Designing a minibinder for a Hymenobacter DUF4397 domain-containing protein

The starting design is a 67-residue, three-helix minibinder that lies against the target's strands and neighboring loops, mainly through its first helix. All structures and binding effects described here come from computational prediction, not from experiments.

Target sequence: MKTFLFLLLALLLTASACKKDSPEAGLPPATQRGANTGGCLINGERFVAMGWGGSLLSNPIPPLGGGFFYDSLYSLRINGVYQNQNTTLTLFFRSQALGTHYLNQNTLSLDQGGLRIETLNHATLMASGPSELYITNSRNTGIIILSYANKTNGISAGTFEFTAASQADPAKTITITHGRFDRKQ

Starting binder sequence: QRLRLDKSDYAAQMRQEFQRFWQFFKENGASSKQIKRFFYQQFGGGSDNADIDFAVDAFIKEMDKEQ

The two are predicted to dock like this:
């Protein structure tokens, strides 16, 4: 069994070497110098912070947005393209402390007129065109690791991974792996 | 790559962000001017923007109706 598993892993690595390195190899390195880089794999596909071009607003949207807020809050936007759609991945947690922050709470509050996002730890993925929102909850969980945080120079860096469910169809999920960010506000 | 959005796509992204932060804006006593500044930094590159102003004013008005 162990030998068979190693052979399967070797076969997969060989196939990747014939075309390109593995998908995570094309992600920006996990640095902590304020490079304003970030990315992840969305269902195994590369998603890299690149921003969006402006049109009606006349201003382009930067690759990353956010960071530290109100001495108590951290939120980061990563803007890129996934499956030919402009897509935003957002991290949100109620702390600025180094270490692990859990994404394991129900953060949607449904009422008669719509959806509200509670101010609890969560992550989302949202395509710009359709109104489909994927969000973490008590059944679709993950973590954010804040590995560097310096409010004086505005630099923060970390990693993340999570599963999120569509608010429109909870059986529909996405998986985020190899997440990283290196932000300078 | 598709890096362009129309105005309705920007509004949807801004609405999501507004809903995410509304409780914090309220808890911190943020003025409409401070809320607009937040959105300039997220969507407008830091510069004042009349389309952002209009959207934020509409969001605030909508949330006040829910009170």
């Amino acid at each position: 069994m162990k030998t068979f598993l190693f052979l399967l892993l070797a076969l997969l690595l060989t196939a990747s070497a014939c075309k390109k390195d593995s998908p995570e190899a094309g992600l920006p390195p996990a640095t902590q110098r304020g490079a304003n880089t970030g990315g992840c794999l969305i269902n195994g596909e590369r998603f890299v912070a690149m921003g969006w071009g402006g049109s009606l607003l006349s201003n382009p949207i930067p690759p990353l947005g956010g960071g530290f807020f109100y001495d108590s809050l951290y939120s980061l936007r990563i803007n890129g393209v996934y499956q030919n759609q402009n897509t935003t991945l957002t991290l949100f947690f109620r702390s600025q402390a180094l270490g692990t922050h859990y994404l394991n709470q129900n953060t949607l509050s449904l009422d008669q007129g719509g959806l509200r996002i509670e101010t609890l730890n969560h992550a989302t993925l949202m395509a710009s065109g359709p109104s489909e929102l994927y969000i973490t909850n008590s059944r679709n969980t993950g973590i954010i690791i804040l590995s560097y945080a310096n409010k004086t120079n505005g630099i923060s860096a970390g990693t993340f991974e999570f599963t999120a469910a569509s608010q429109a169809d909870p059986a529909k999920t996405i998986t985020i792996t190899h997440g990283r960010f290196d932000r300078k506000q | 790559q598709r890096l362009r959005l129309d105005k309705s796509d920007y509004a949807a992204q801004m609405r999501q962000e507004f809903q995410r932060f509304w409780q914090f804006f309220k808890e911190n006593g943020a003025s409409s001017k401070q809320i607009k500044r937040f959105f300039y930094q997220q969507f407008g590159g830091g510069s004042d923007n009349a389309d952002i102003d209009f959207a934020v004013d509409a969001f605030i008005k909508e949330m006040d109706k829910e009170q």

On the binder's first helix, Q13 meets target W52 and T88, E17 forms a salt bridge with target R77, and R20 hydrogen-bonds to target H122 and T124. Binder F21 and F24 rest on a largely aromatic target patch comprising F69, Y70, L73 and F92. The second helix contributes F38, Q42 and F43. Every edit is to the binder, and each mutant is made from and compared with the current lead, initially this design.

1. What happens when Q13F and F24L are made in the first helix? Result: The modelled interaction gets much weaker. F13 keeps target W52 and reaches N86 and S128, but L24 exchanges target Y70, L73, F92 and R94 for F69 and L115. The binder repositions, and its R20 loses target F92, H122 and T124. Leucine may be a poor substitute for the ring, though neither edit is tested alone.

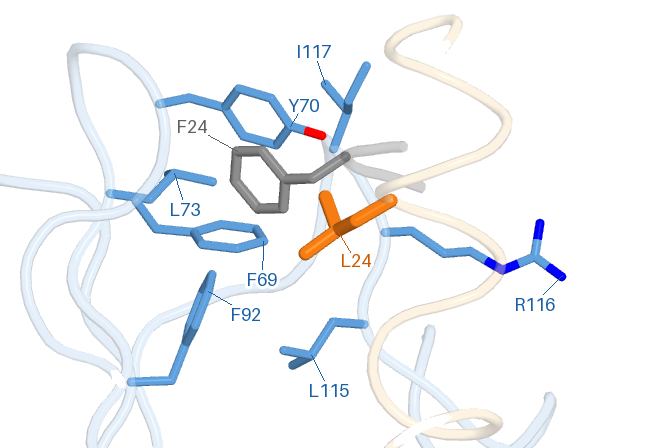
F24L is shown near target F69, Y70, F92 and L115, with the old side chain gray, the new one orange and target residues blue. Each close-up shows one of several predicted models, with close polar atoms joined by dashes; the text follows the consensus of the predictions, so the two can differ.

2. How does a mutant with K7T and F21Q, both in the first helix, fare? Result: It is a far poorer predicted binder, with no reliable placement on the target. K7 has no consistent contact in the lead, whereas F21 lies against target F69, L73, S75 and F92. Putting a polar amide in that mostly hydrophobic site is the likelier cause.

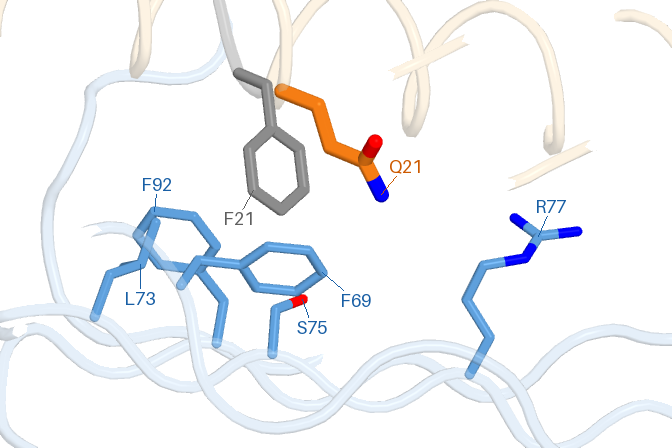
F21Q is overlaid on the earlier design's pose beside target F69, L73, S75 and F92.

3. What do F38E in the second helix and E66I in the third do? Result: They are predicted to diminish binding sharply, leaving the bound arrangement uncertain. E66 has no regular target partner, but F38 touches target F69. Glutamate probably suits that aromatic neighbor badly and could also disturb the binder's own packing.

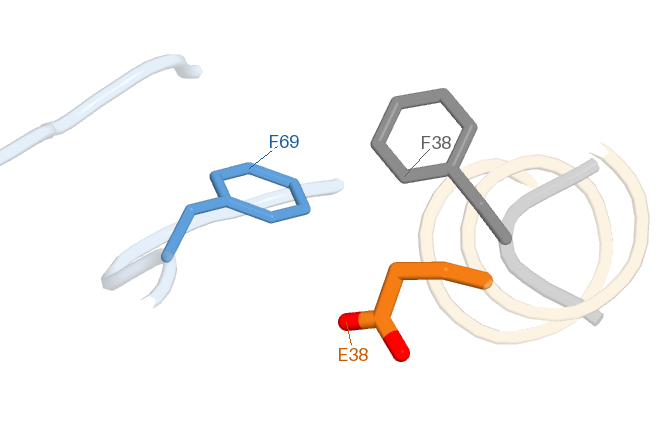
F38E is shown with target F69.

4. Are the first-helix edits Q16K and F24Q expected to help or hurt? Result: They are expected to hurt greatly, and no dependable pose emerges. Lysine brings a charge to a position touching target M126, while glutamine removes the ring from target Y70, L73, F92 and R94. Either could contribute, although losing F24 echoes mutant 1.

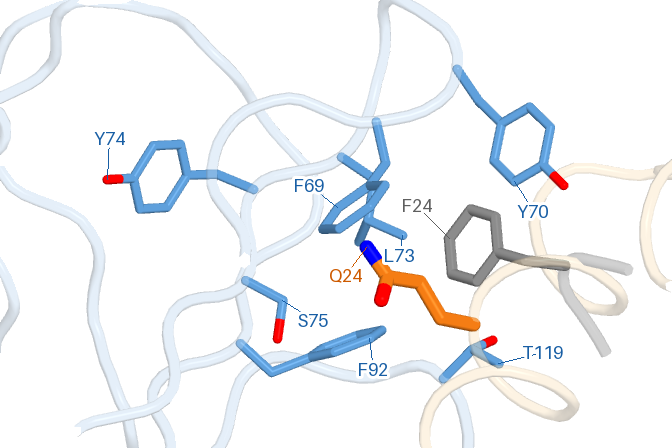
F24Q is superimposed on the earlier design's pose near target Y70, L73 and F92.

5. What follows from pairing Y10A with Q13F in the first helix? Result: The modelled interaction gets stronger, and this mutant becomes the current lead. A10 touches target L57, giving up tyrosine's contact with I61 and hydrogen bond to the N59 backbone. F13 trades a hydrogen bond to target T88 for broad contact with W52, N86, T88, M126, A127 and S128. The ring plausibly fills this site better, perhaps aided by the smaller neighbor. This also points to F24L as the liability in mutant 1.

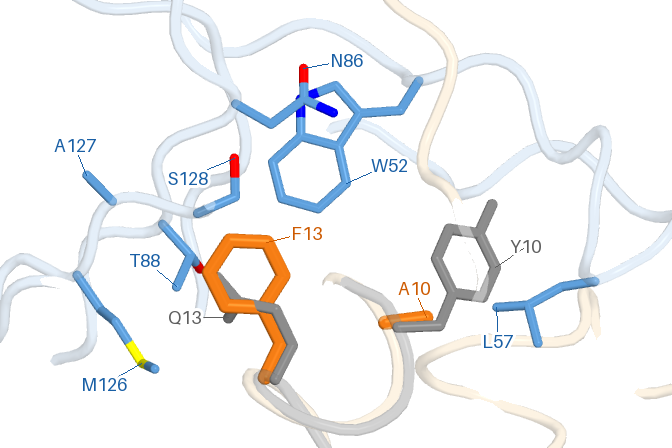
Q13F and Y10A are shown with target W52, L57, N86, T88 and M126.

6. How do K7P and F25Q in the first helix affect binding? Result: The mutant is a much poorer predicted binder and cannot be placed with confidence. Contacts explain little, since K7 has no steady partner and F25 only grazes target Y70. Proline may distort the helix's start, or F25 may support the binder's fold.

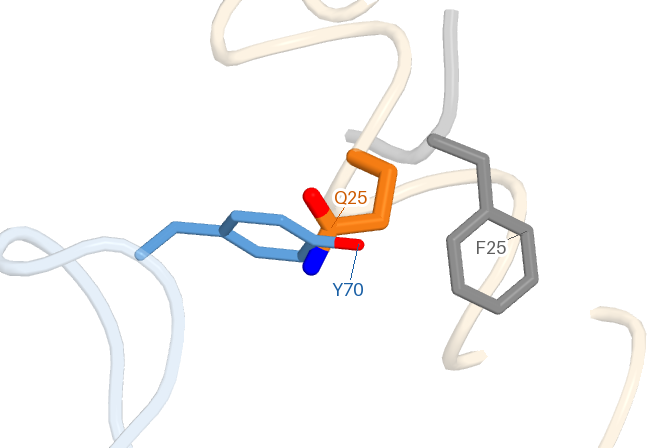
F25Q is laid over the earlier design's pose next to target Y70.

7. What about N28F in the first helix with Q42N in the second? Result: Predicted binding is essentially unchanged, so the lead stays. F28 touches target Y70 as asparagine does, while binder F24 loses that contact. N42 hydrogen-bonds to the target G66 backbone and, through its own backbone, to R77, firming up glutamine's glancing contacts. Gains and losses may cancel.

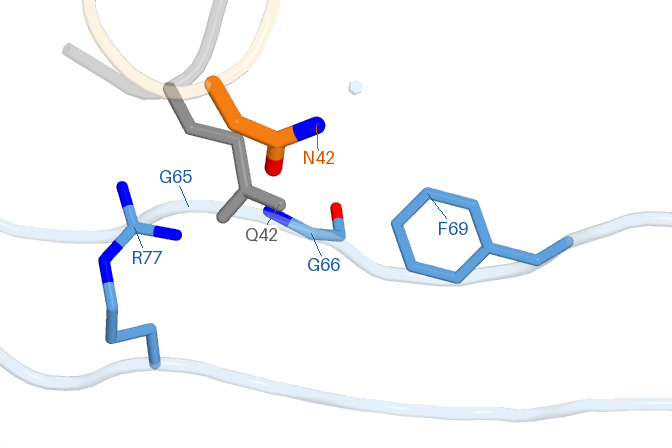
Q42N is shown among target G65, G66, F69 and R77.

8. What is the effect of L3K in the N-terminal loop plus E17R in the first helix? Result: The modelled interaction gets far weaker, with no trustworthy pose. L3 bonds to target G53 through its backbone, which lysine could also do. E17R is more suspect because it replaces the salt bridge to target R77 with a potentially repulsive pair of positive charges.

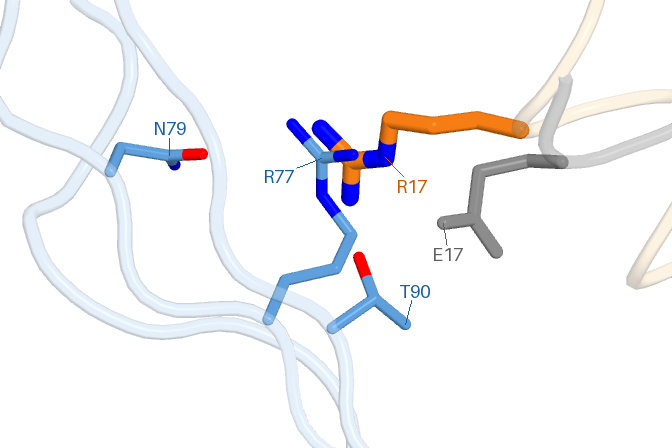
E17R is overlaid on the earlier design's pose near target R77, N79 and T90.

9. How does the first helix take R20Y and F24H? Result: The pair is predicted to diminish binding severely, and the binder's position becomes uncertain. In the lead, R20 lies along target T90 and F92 and hydrogen-bonds to H122 and T124. Tyrosine probably cannot reproduce this, and histidine is smaller and more polar than F24. Their effects cannot be separated.

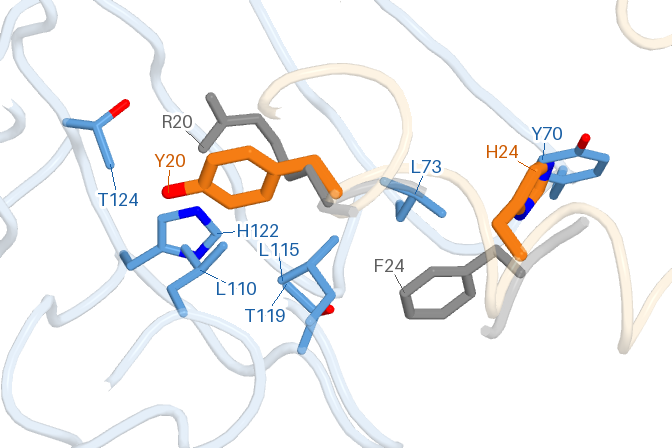
R20Y and F24H are superimposed on the earlier design's pose near target Y70, L73, H122 and T124.

10. Do R20Q in the first helix and F43L in the second alter binding? Result: They are expected to hurt substantially, and no reliable complex is predicted. Glutamine can hydrogen-bond but may lack arginine's reach toward target H122 and T124. Leucine also removes the flat F43 face that lies against target R77.

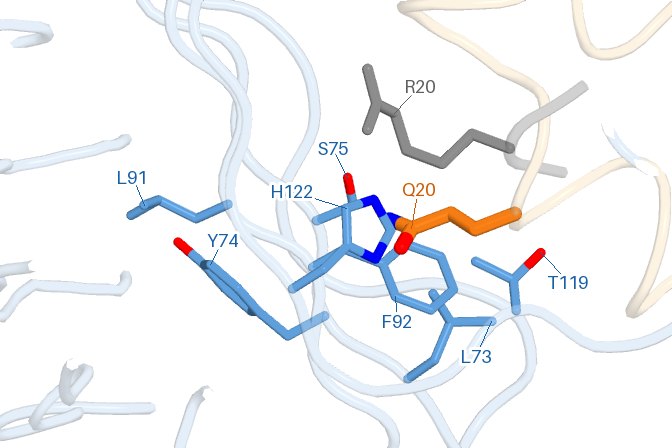
R20Q is laid over the earlier design's pose beside target F92, T119 and H122.

11. What comes of L5Y in the N-terminal loop and D51L in the third helix? Result: The modelled interaction stays about as strong, and the lead is retained. Y5 keeps target W52 and exchanges N86 for S58 and I61. L51 loses aspartate's marginal contact with target L56 and L57. Both positions seem to allow some variation.

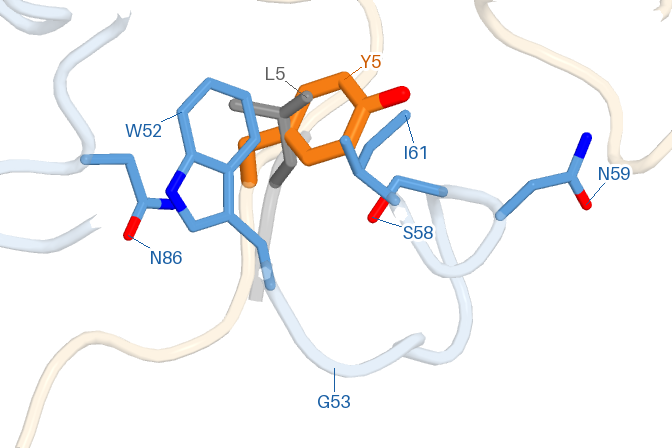
L5Y is shown with target W52, S58, I61 and N86.

12. How does L5I in that loop combine with F13D in the first helix? Result: This is a far poorer predicted binder. I5 keeps target W52 but loses N86. D13 abandons the ring's whole site for a salt bridge with target R77, and the binder moves, separating its Q23 from target E118 and T119. The new charge pair apparently cannot replace the aromatic packing.

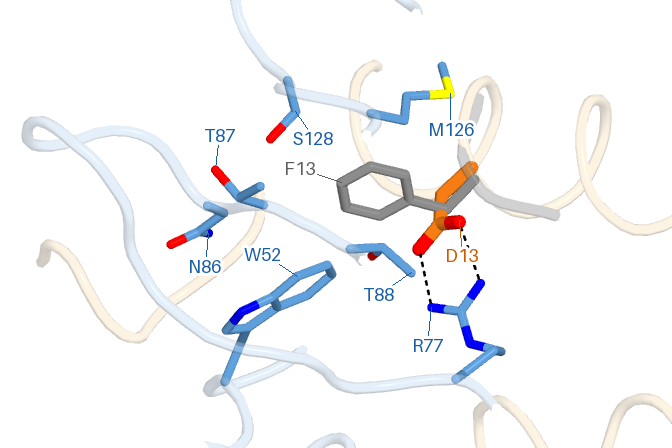
F13D is shown with target W52, R77, T88 and M126.

13. What do R2Y and L3A do in the N-terminal loop? Result: They are predicted to boost binding, and the mutant becomes the current lead. Where arginine only brushes target W52, Y2 rests against G51, W52 and P60. A3 keeps the backbone hydrogen bond to target G53 and adds another to G51, while binder D9 gains one to target N86. A ring beside a small residue may let the loop settle closer, but the credit is shared.

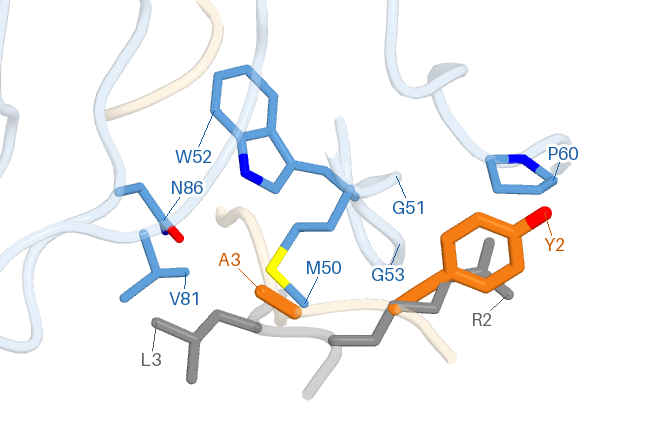
R2Y and L3A are shown with target G51, W52, G53 and P60.

14. What happens with F24L in the first helix and Q42H in the second? Result: The modelled interaction gets much weaker. L24 keeps target Y70 and finds L115 but loses L73, F92, R94 and T119. H42 gives up glutamine's hydrogen bond to the target G66 backbone, bonding to R77 through its own backbone. As in mutant 1, the binder changes position, suggesting that F24 holds it in register.

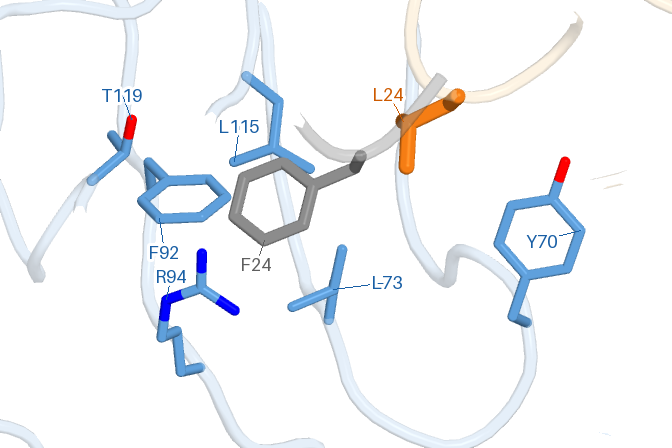
F24L is shown near target Y70, L73, F92 and L115.

15. How do Q34E and Q42H fare together in the second helix? Result: They are expected to hurt. Q34 has no lasting contact, and E34 only skims target Y70. H42 leaves target G66 for S75 and R77. Binder E27 gains a salt bridge with target R94, but R20 loses its hydrogen bonds to target T119 and T124, which may matter more.

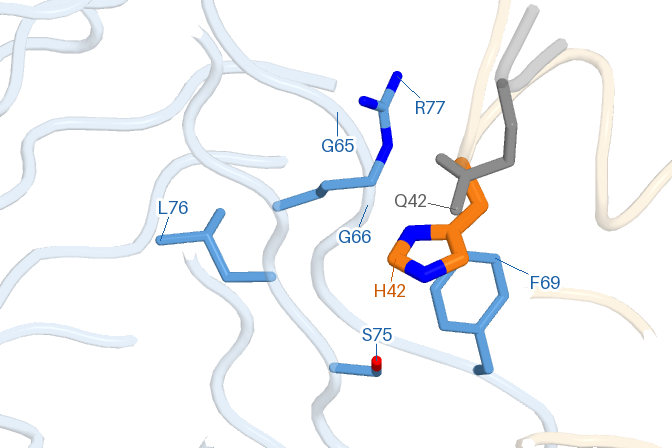
Q42H is shown with target G66, S75 and R77.

16. And if Q42H accompanies Q16F in the first helix? Result: The mutant is a poorer predicted binder. F16 adds target I117 and T124 to glutamine's M126 and L133, and H42 contacts target G66, F69, S75 and R77. Yet binder R20 again loses its bonds to target T119 and T124. Histidine, common to mutants 14 to 16, may be too bulky here, though it is never tested alone.

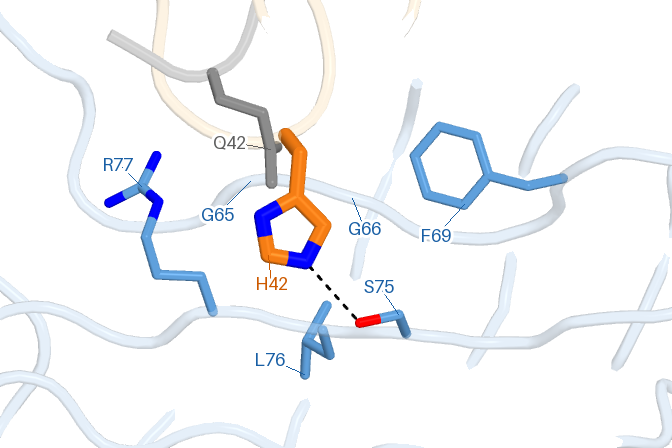
Q42H is shown among target G66, F69, S75 and R77.

17. What is the effect of A3Y and R4L in the N-terminal loop? Result: They are predicted to diminish binding greatly. Y3 reaches target V81 but loses the backbone bond to G51, while L4 preserves arginine's backbone bond to target N86. Binder D9 loses its own bond to that residue. Bulk at position 3 may unseat the loop, although these modest changes do not fully explain the drop.

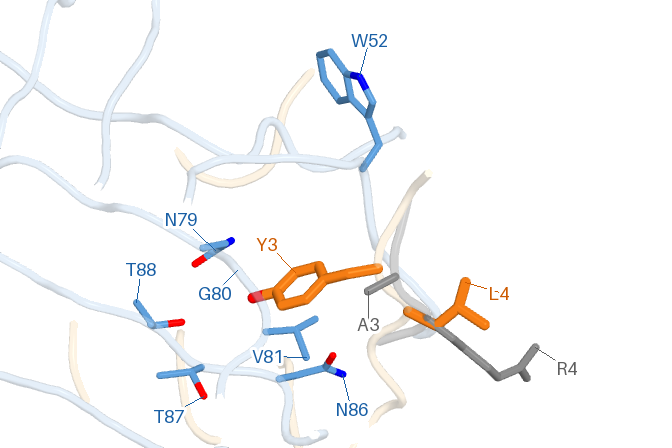
A3Y and R4L are shown near target W52, V81 and N86.

18. How do R20H in the first helix and N49V in the loop before the third perform? Result: The modelled interaction gets far weaker. H20 retains target T90, F92 and H122 but loses the hydrogen bonds to T119 and T124, possibly through shorter reach. Valine cannot make asparagine's side-chain hydrogen bond to the target L56 backbone. Both losses may count.

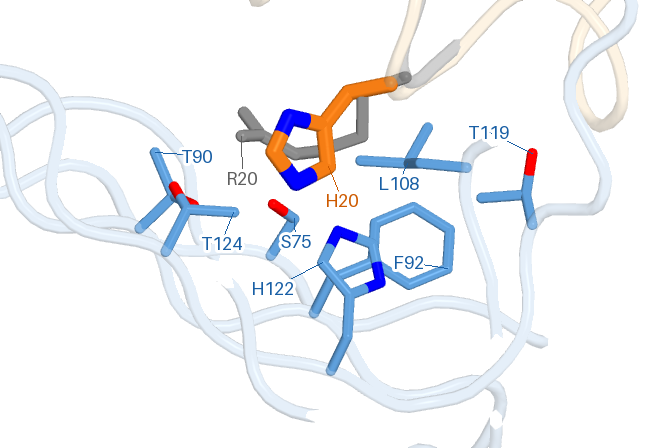
R20H is shown with target T90, F92, H122 and T124.

The best design overall is mutant 13, which carries R2Y, L3A, Y10A and Q13F. It is a far better predicted binder than the start, with a confidently modelled interface.

Final binder sequence: QYARLDKSDAAAFMRQEFQRFWQFFKENGASSKQIKRFFYQQFGGGSDNADIDFAVDAFIKEMDKEQ

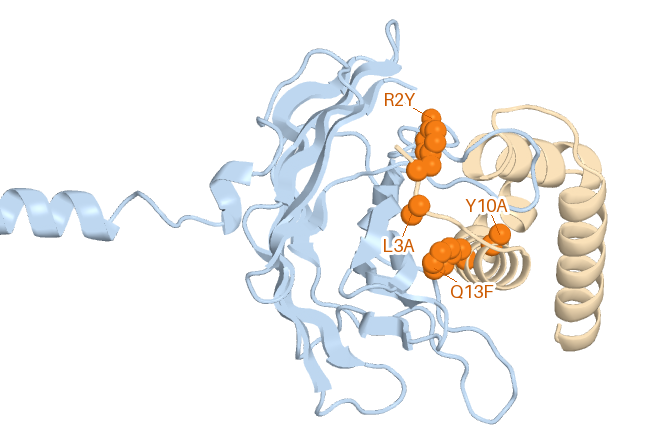
The whole final complex is shown with the target pale blue, the binder pale orange and side chains that differ from the start as orange spheres.

For this target, the predictions favor a first helix carrying phenylalanine at 13 against target W52 and M126, and at 21 and 24 against the patch around target F92. Between them they favor arginine at 20, long enough to hydrogen-bond to target H122 and T124. Near target G51 to G53, the preferred loop has tyrosine at 2 and a small residue at 3, with alanine at 10 just beyond it. Binder F38, F43 and an amide at 42 appear to provide support.

Because edits come in pairs, individual preferences remain inferences. The predictions argue against polar or charged replacements for the interface phenylalanines, leucine at 24, substitution of R20, positive charge at 17 facing target R77, bulk at 3 and histidine at 42. Extra contacts seem to offer little when they disturb the first helix's existing ones.